Redesigning a nanobody against an ABM domain-containing protein

The target was an ABM domain-containing protein from Alphaproteobacteria: MIIITGKAVIEEKDREAFHPVALRQVTLSRTEPGCLTYGCYEDALERGTFLFYEEWKDQAAVDFHFQQTYCHEFMEAAGRLSSTKPVVTIRQVTGTETLG

The starting binder was this nanobody, numbered sequentially along its chain: DVQLVESGGGLVQAGGSLRLSCAASGFTFDDSNMYWGRQAPGKGREWVSGITWDGSNIAYASSVKGRFTISRDNAKNTLYLQMNNLKPEDTALYYCVKAVLNDDDLSYLGFIIGYWGQGTQVTVSS

Every structure here, and every gain, loss or tie in binding, was estimated by computation rather than measured.

Trial 1. With L to I at position 109, in the binder's CDR3 loop, the nanobody was predicted to underperform the working design, which at this point was the starting sequence. Isoleucine is as greasy as leucine, but branches closer to the backbone. Neither version could be placed on the target with any certainty, so we had no contacts to explain the loss, and L109 stayed.

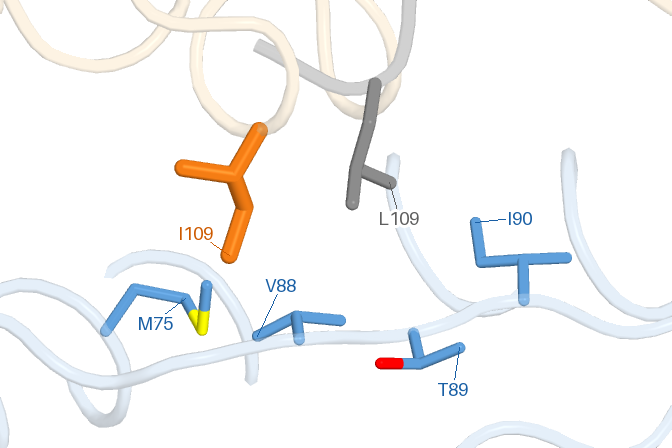
L to I at binder position 109 near target M75, V88, T89 and I90, with the old side chain gray, the new one orange and the target's residues blue. Each close-up shows one of several predicted models, with close polar atoms joined by dashes; the description keeps to bonds found in a majority of the models.

Trial 2. A variant with L to V at position 109 was set against the working design, and its modelled binding was inferior. Again there was no trustworthy picture of the complex. Valine and isoleucine both branch at the beta carbon, so we might infer that this part of the loop preferred leucine's shape, and that being hydrophobic was not enough.

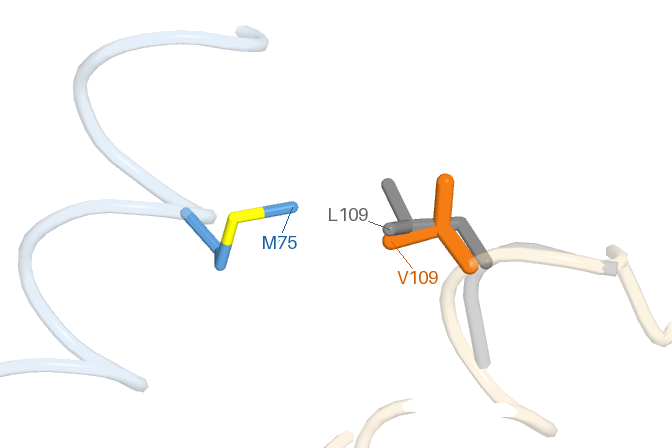
L to V at binder position 109 near target M75, with the old binder laid onto the new pose.

Trial 3. For G to N at position 114, also in CDR3, the predicted affinity was lower than the working design's. Glycine has no side chain and can take backbone angles that most residues find costly. Asparagine may have added unwelcome bulk or restricted the loop, but with the docking still uncertain, that was only a guess.

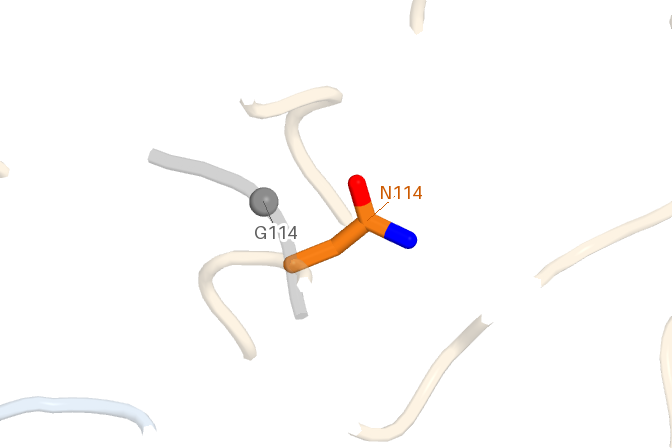
G to N at binder position 114, with no target residue close enough to be drawn.

Trial 4. L to V at position 101 of CDR3, against the working design, came out as a tie in predicted binding. This time the model did place the binder, with V101 just grazing the target's M75. Such a light touch from a short side chain apparently added little, and the substitution was not kept.

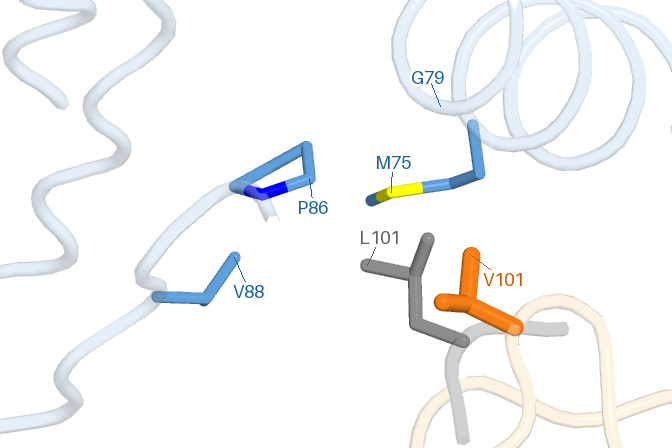
L to V at binder position 101, with target M75, G79, P86 and V88.

Trial 5. For G to D at position 114, the model expected binding to fall. Aspartate is about the size of asparagine and adds a negative charge. No reliable arrangement on the target emerged, but since the neutral amide had also lost ground, charge alone seemed an unlikely explanation.

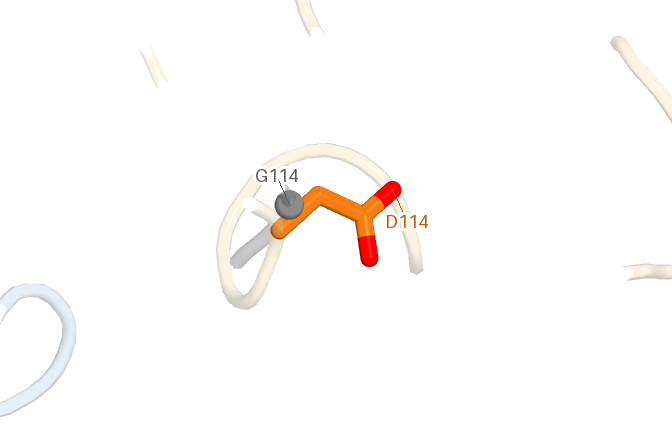
G to D at binder position 114, with no target residue near enough to show.

Trial 6. A variant combining D to L at position 103, G to I at position 114 and Y to S at position 115 underperformed the working design in the prediction. Together these took a charge, a glycine and an aromatic ring out of CDR3. The binding geometry remained unresolved, and we could not assign the loss to any one of them.

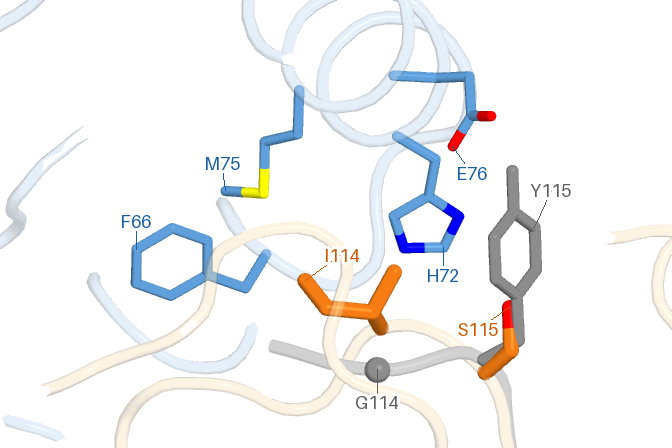
G to I at binder position 114 and Y to S at position 115, with target F66, H72, M75 and E76.

Trial 7. With I to H at position 113 included, the binder was expected to fall behind the working design. This exchanged an oily CDR3 side chain for a polar ring. The position may have needed nonpolar character, although neither design offered dependable contacts to check that against.

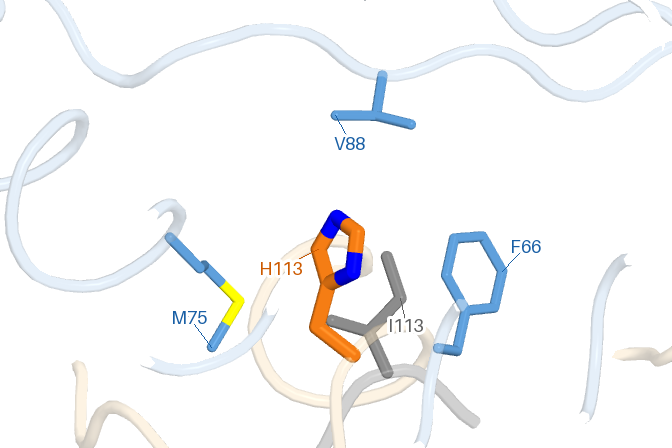
I to H at binder position 113, with target F66, M75 and V88.

Trial 8. We compared G to V at position 114 with the working design, and its computed binding was inferior. The model still could not say where the binder sat. But now a polar, a charged and a hydrophobic side chain had each done worse here on its own. The simplest inference was that glycine's small size or backbone freedom mattered.

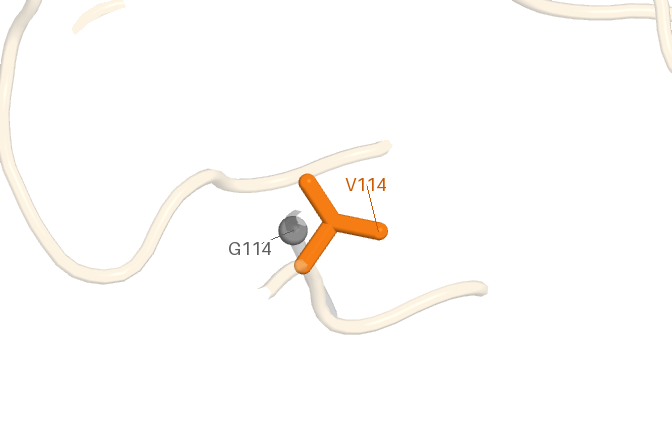
G to V at binder position 114, with the old binder laid onto the new pose and no target residue within drawing range.

Trial 9. With L to G at position 101, I to N at position 112 and G to S at position 114, the predicted affinity was lower. CDR3 gave up two hydrophobic side chains along with G114. Any of these could have been responsible, and no credible complex helped us separate them. The starting sequence remained the working design.

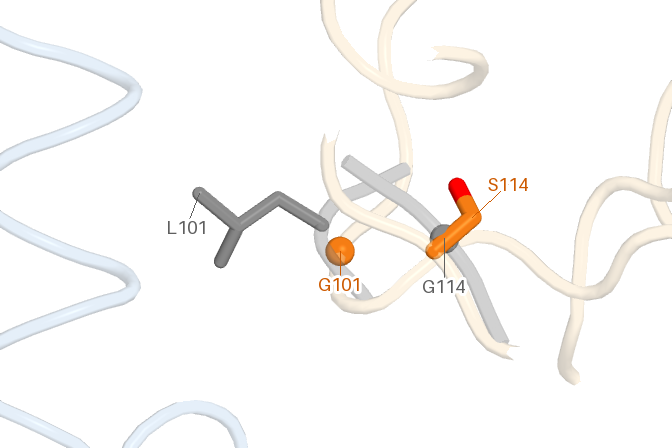
L to G at binder position 101 and G to S at position 114, with the old binder laid onto the new pose and no target residue close enough to be drawn.

Trial 10. L to W at position 101, against the working design, gave a large predicted advantage to the variant. Where the leucine version had no settled position, W101 lay against the target's M75, P86 and V88 and made a hydrogen bond to the backbone of M75. Think about what tryptophan offers: a broad ring system to cover nonpolar surface, and a ring NH that can donate to a backbone carbonyl. That combination plausibly anchored the loop across a helix, a loop and a strand of the target, where valine had only brushed M75. This became the working design.

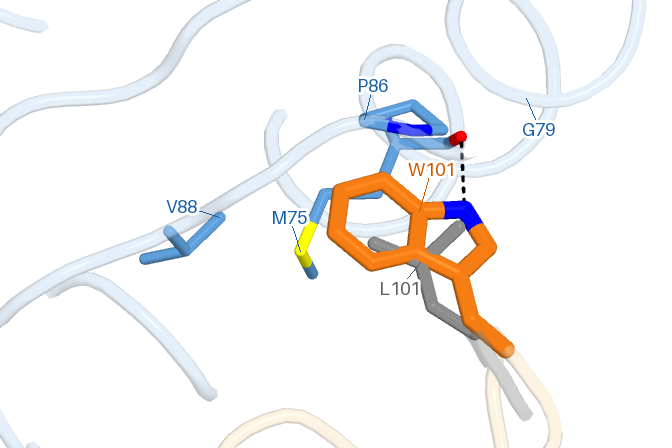
L to W at binder position 101, with target M75, G79, P86 and V88.

Trial 11. For Y to I at position 115, the model expected binding to drop. In the working design, Y115 rested against H72 and E76 on a target helix and formed a hydrogen bond with E76. Isoleucine kept the H72 contact but lost E76 altogether, as one might expect of a shorter side chain with no hydroxyl. Elsewhere, the binder's framework residue R45 gave up its contact and hydrogen bond with the target's Q67, and settled against the target's D63 in a salt bridge. That new pairing apparently did not cover the losses, and Y115 stayed.

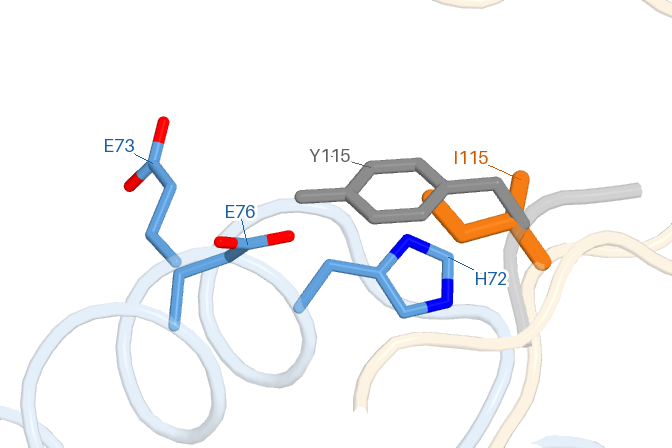
Y to I at binder position 115, with target H72, E73 and E76.

Trial 12. The variant with Y to K at position 115 trailed the working design in predicted binding. You might expect lysine to pair with the target's E76, but K115 touched only H72. The binder's R45 again gained the salt bridge to D63 and lost its hydrogen bond to Q67. Both replacements suggested that tyrosine suited this spot because it could lie along the helix and hydrogen bond to E76 at once.

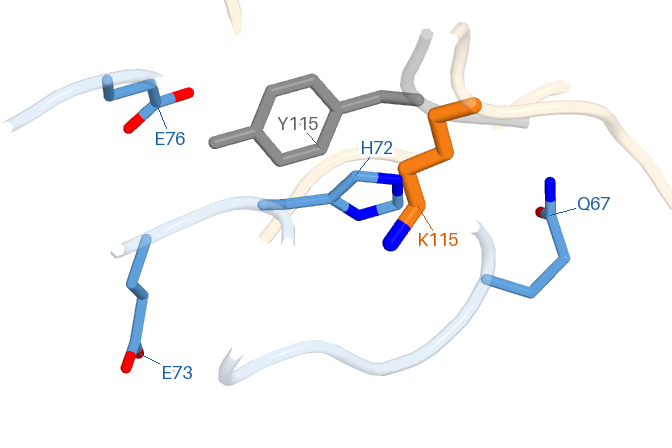
Y to K at binder position 115, with target Q67, H72, E73 and E76.

Trial 13. With W to F at position 101, the binder was predicted to fall far behind the working design. W101 had covered the target's M75, P86 and V88 and bonded to the M75 backbone; with phenylalanine, the model could no longer place the binder reliably. So an aromatic ring by itself was not enough. Phenylalanine is smaller and has no ring NH, and this comparison could not tell us which difference mattered more. W101 stayed.

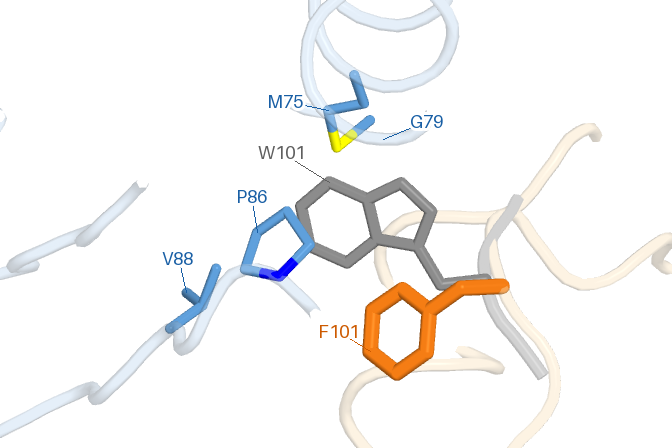
W to F at binder position 101, with target M75, G79, P86 and V88 and the variant laid onto the earlier design's pose.

Trial 14. A variant with Y to P at position 108, G to L at position 110 and I to M at position 113 was set against the working design, and its modelled binding was superior. Positions 108 and 110 made no lasting contact with the target before or after. M113 nestled against the target's F66 and M75, as isoleucine had, and gained a hydrogen bond from its backbone to the target's H72. Flexible methionine may have let the main chain settle closer, or P108 and L110 may have shaped the loop. None was tested alone, so the credit belonged to the group, and all three entered the working design.

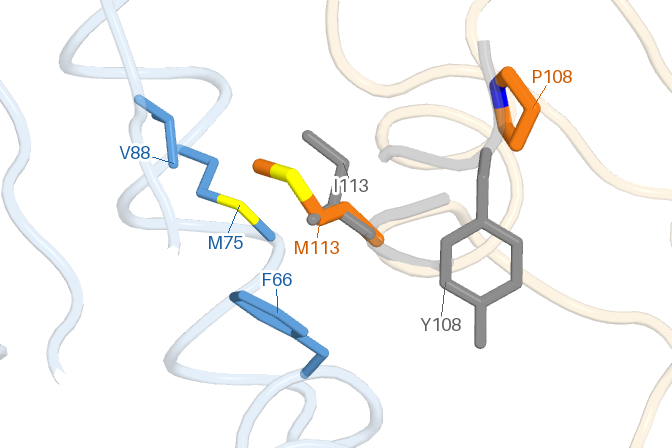
I to M at binder position 113 and Y to P at position 108, with target F66, M75 and V88.

Trial 15. For I to R at position 112, the predicted affinity was higher than the working design's. I112 had only skimmed the target's F66 and Q67, whereas R112 made a hydrogen bond to Q67 through its backbone. Notice that no salt bridge appeared, so the contacts did not show why arginine in particular helped. Perhaps a long, polar side chain suited a lightly buried position and let the main chain shift. R112 was carried forward.

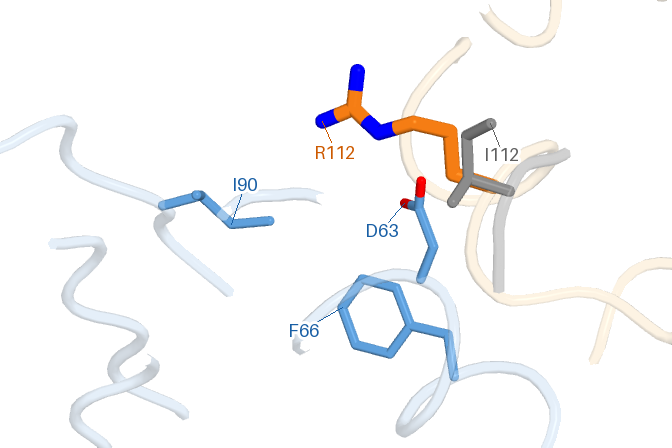
I to R at binder position 112, with target D63, F66 and I90.

Trial 16. W to G at position 53, A to S at position 99 and D to E at position 105, together against the working design, ended in a predicted tie. Position 53 in CDR2 and position 99 in CDR3 had no consistent contact with the target in either form. Neither had D105, but the longer E105 reached a salt bridge with K85 in a target loop. Meanwhile, the binder's M113 lost its backbone hydrogen bond to H72. The gain and loss may have offset each other, and none of these substitutions was kept.

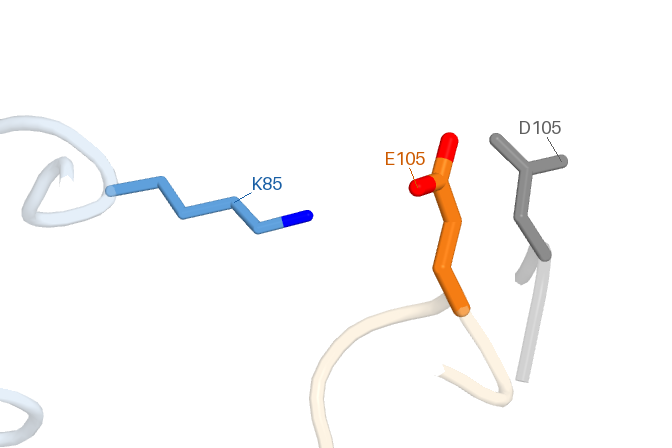
D to E at binder position 105, with target K85.

Trial 17. For D to E at position 105 alone, the model expected binding to hold. This time the glutamate, like the aspartate before it, found no regular partner on the target, and the binder's V100 lost its contact with the target's H72. The salt bridge to K85 therefore looked like a fragile feature that glutamate alone did not secure. D105 stayed.

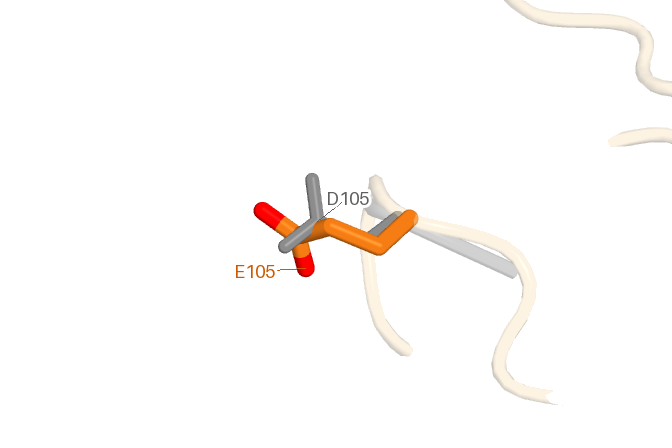
D to E at binder position 105, with no target residue close enough to be drawn.

The best design overall was the one from trial 15, carrying W101, P108, L110, R112 and M113. Its predicted binding was far better than that of the starting nanobody, and its interface was modelled with confidence.

Here is its sequence: DVQLVESGGGLVQAGGSLRLSCAASGFTFDDSNMYWGRQAPGKGREWVSGITWDGSNIAYASSVKGRFTISRDNAKNTLYLQMNNLKPEDTALYYCVKAVWNDDDLSPLLFRMGYWGQGTQVTVSS

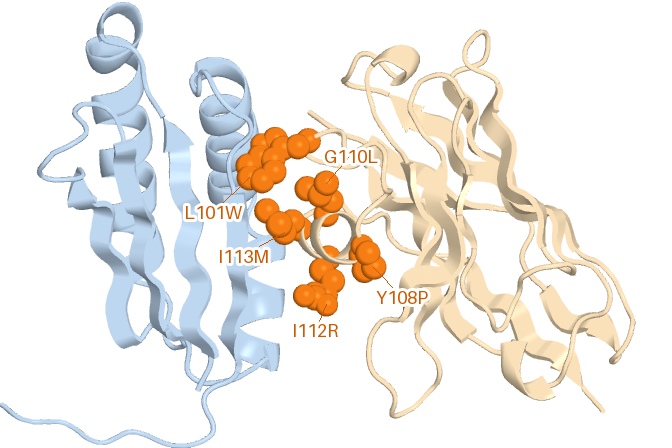
The whole final complex, with the target pale blue, the binder pale orange and the side chains that differ from the start as orange spheres.

So what does this target want from a binder? The predictions favor a CDR3 that covers the nonpolar surface around the target's M75 and hydrogen bonds to the polar residues beside it. The clearest preference is for tryptophan at binder position 101, against the target's M75, G79, P86 and V88, with a hydrogen bond to the M75 backbone. Around it, the model places hydrophobic binder side chains: V100 against H72, M75 and E76, L109 against the strand residues V88 and I90, and M113 against F66 and M75, the last favored as part of a set with P108 and L110.

On the polar side, the predictions favor tyrosine at binder position 115, which lies along the target's H72 and E76 and hydrogen bonds to E76, and they favor R112 and G114. The binder's backbone bonds to the target's Q67 at position 112 and to H72 at positions 113 and 114. The binder's K98 adds a salt bridge to E76 and its framework W116 rests against Q67, though neither these nor V100 was varied.

The predictions argue against smaller residues at binder position 101, even phenylalanine, and against isoleucine or lysine at 115. They also disfavor isoleucine or valine at 109, histidine at 113 and replacing G114, although those comparisons came before the binder had a reliable position on the target. Finally, they give no reason to pursue salt bridges to the target's D63 or K85 at the expense of the hydrogen bonds along its helical face.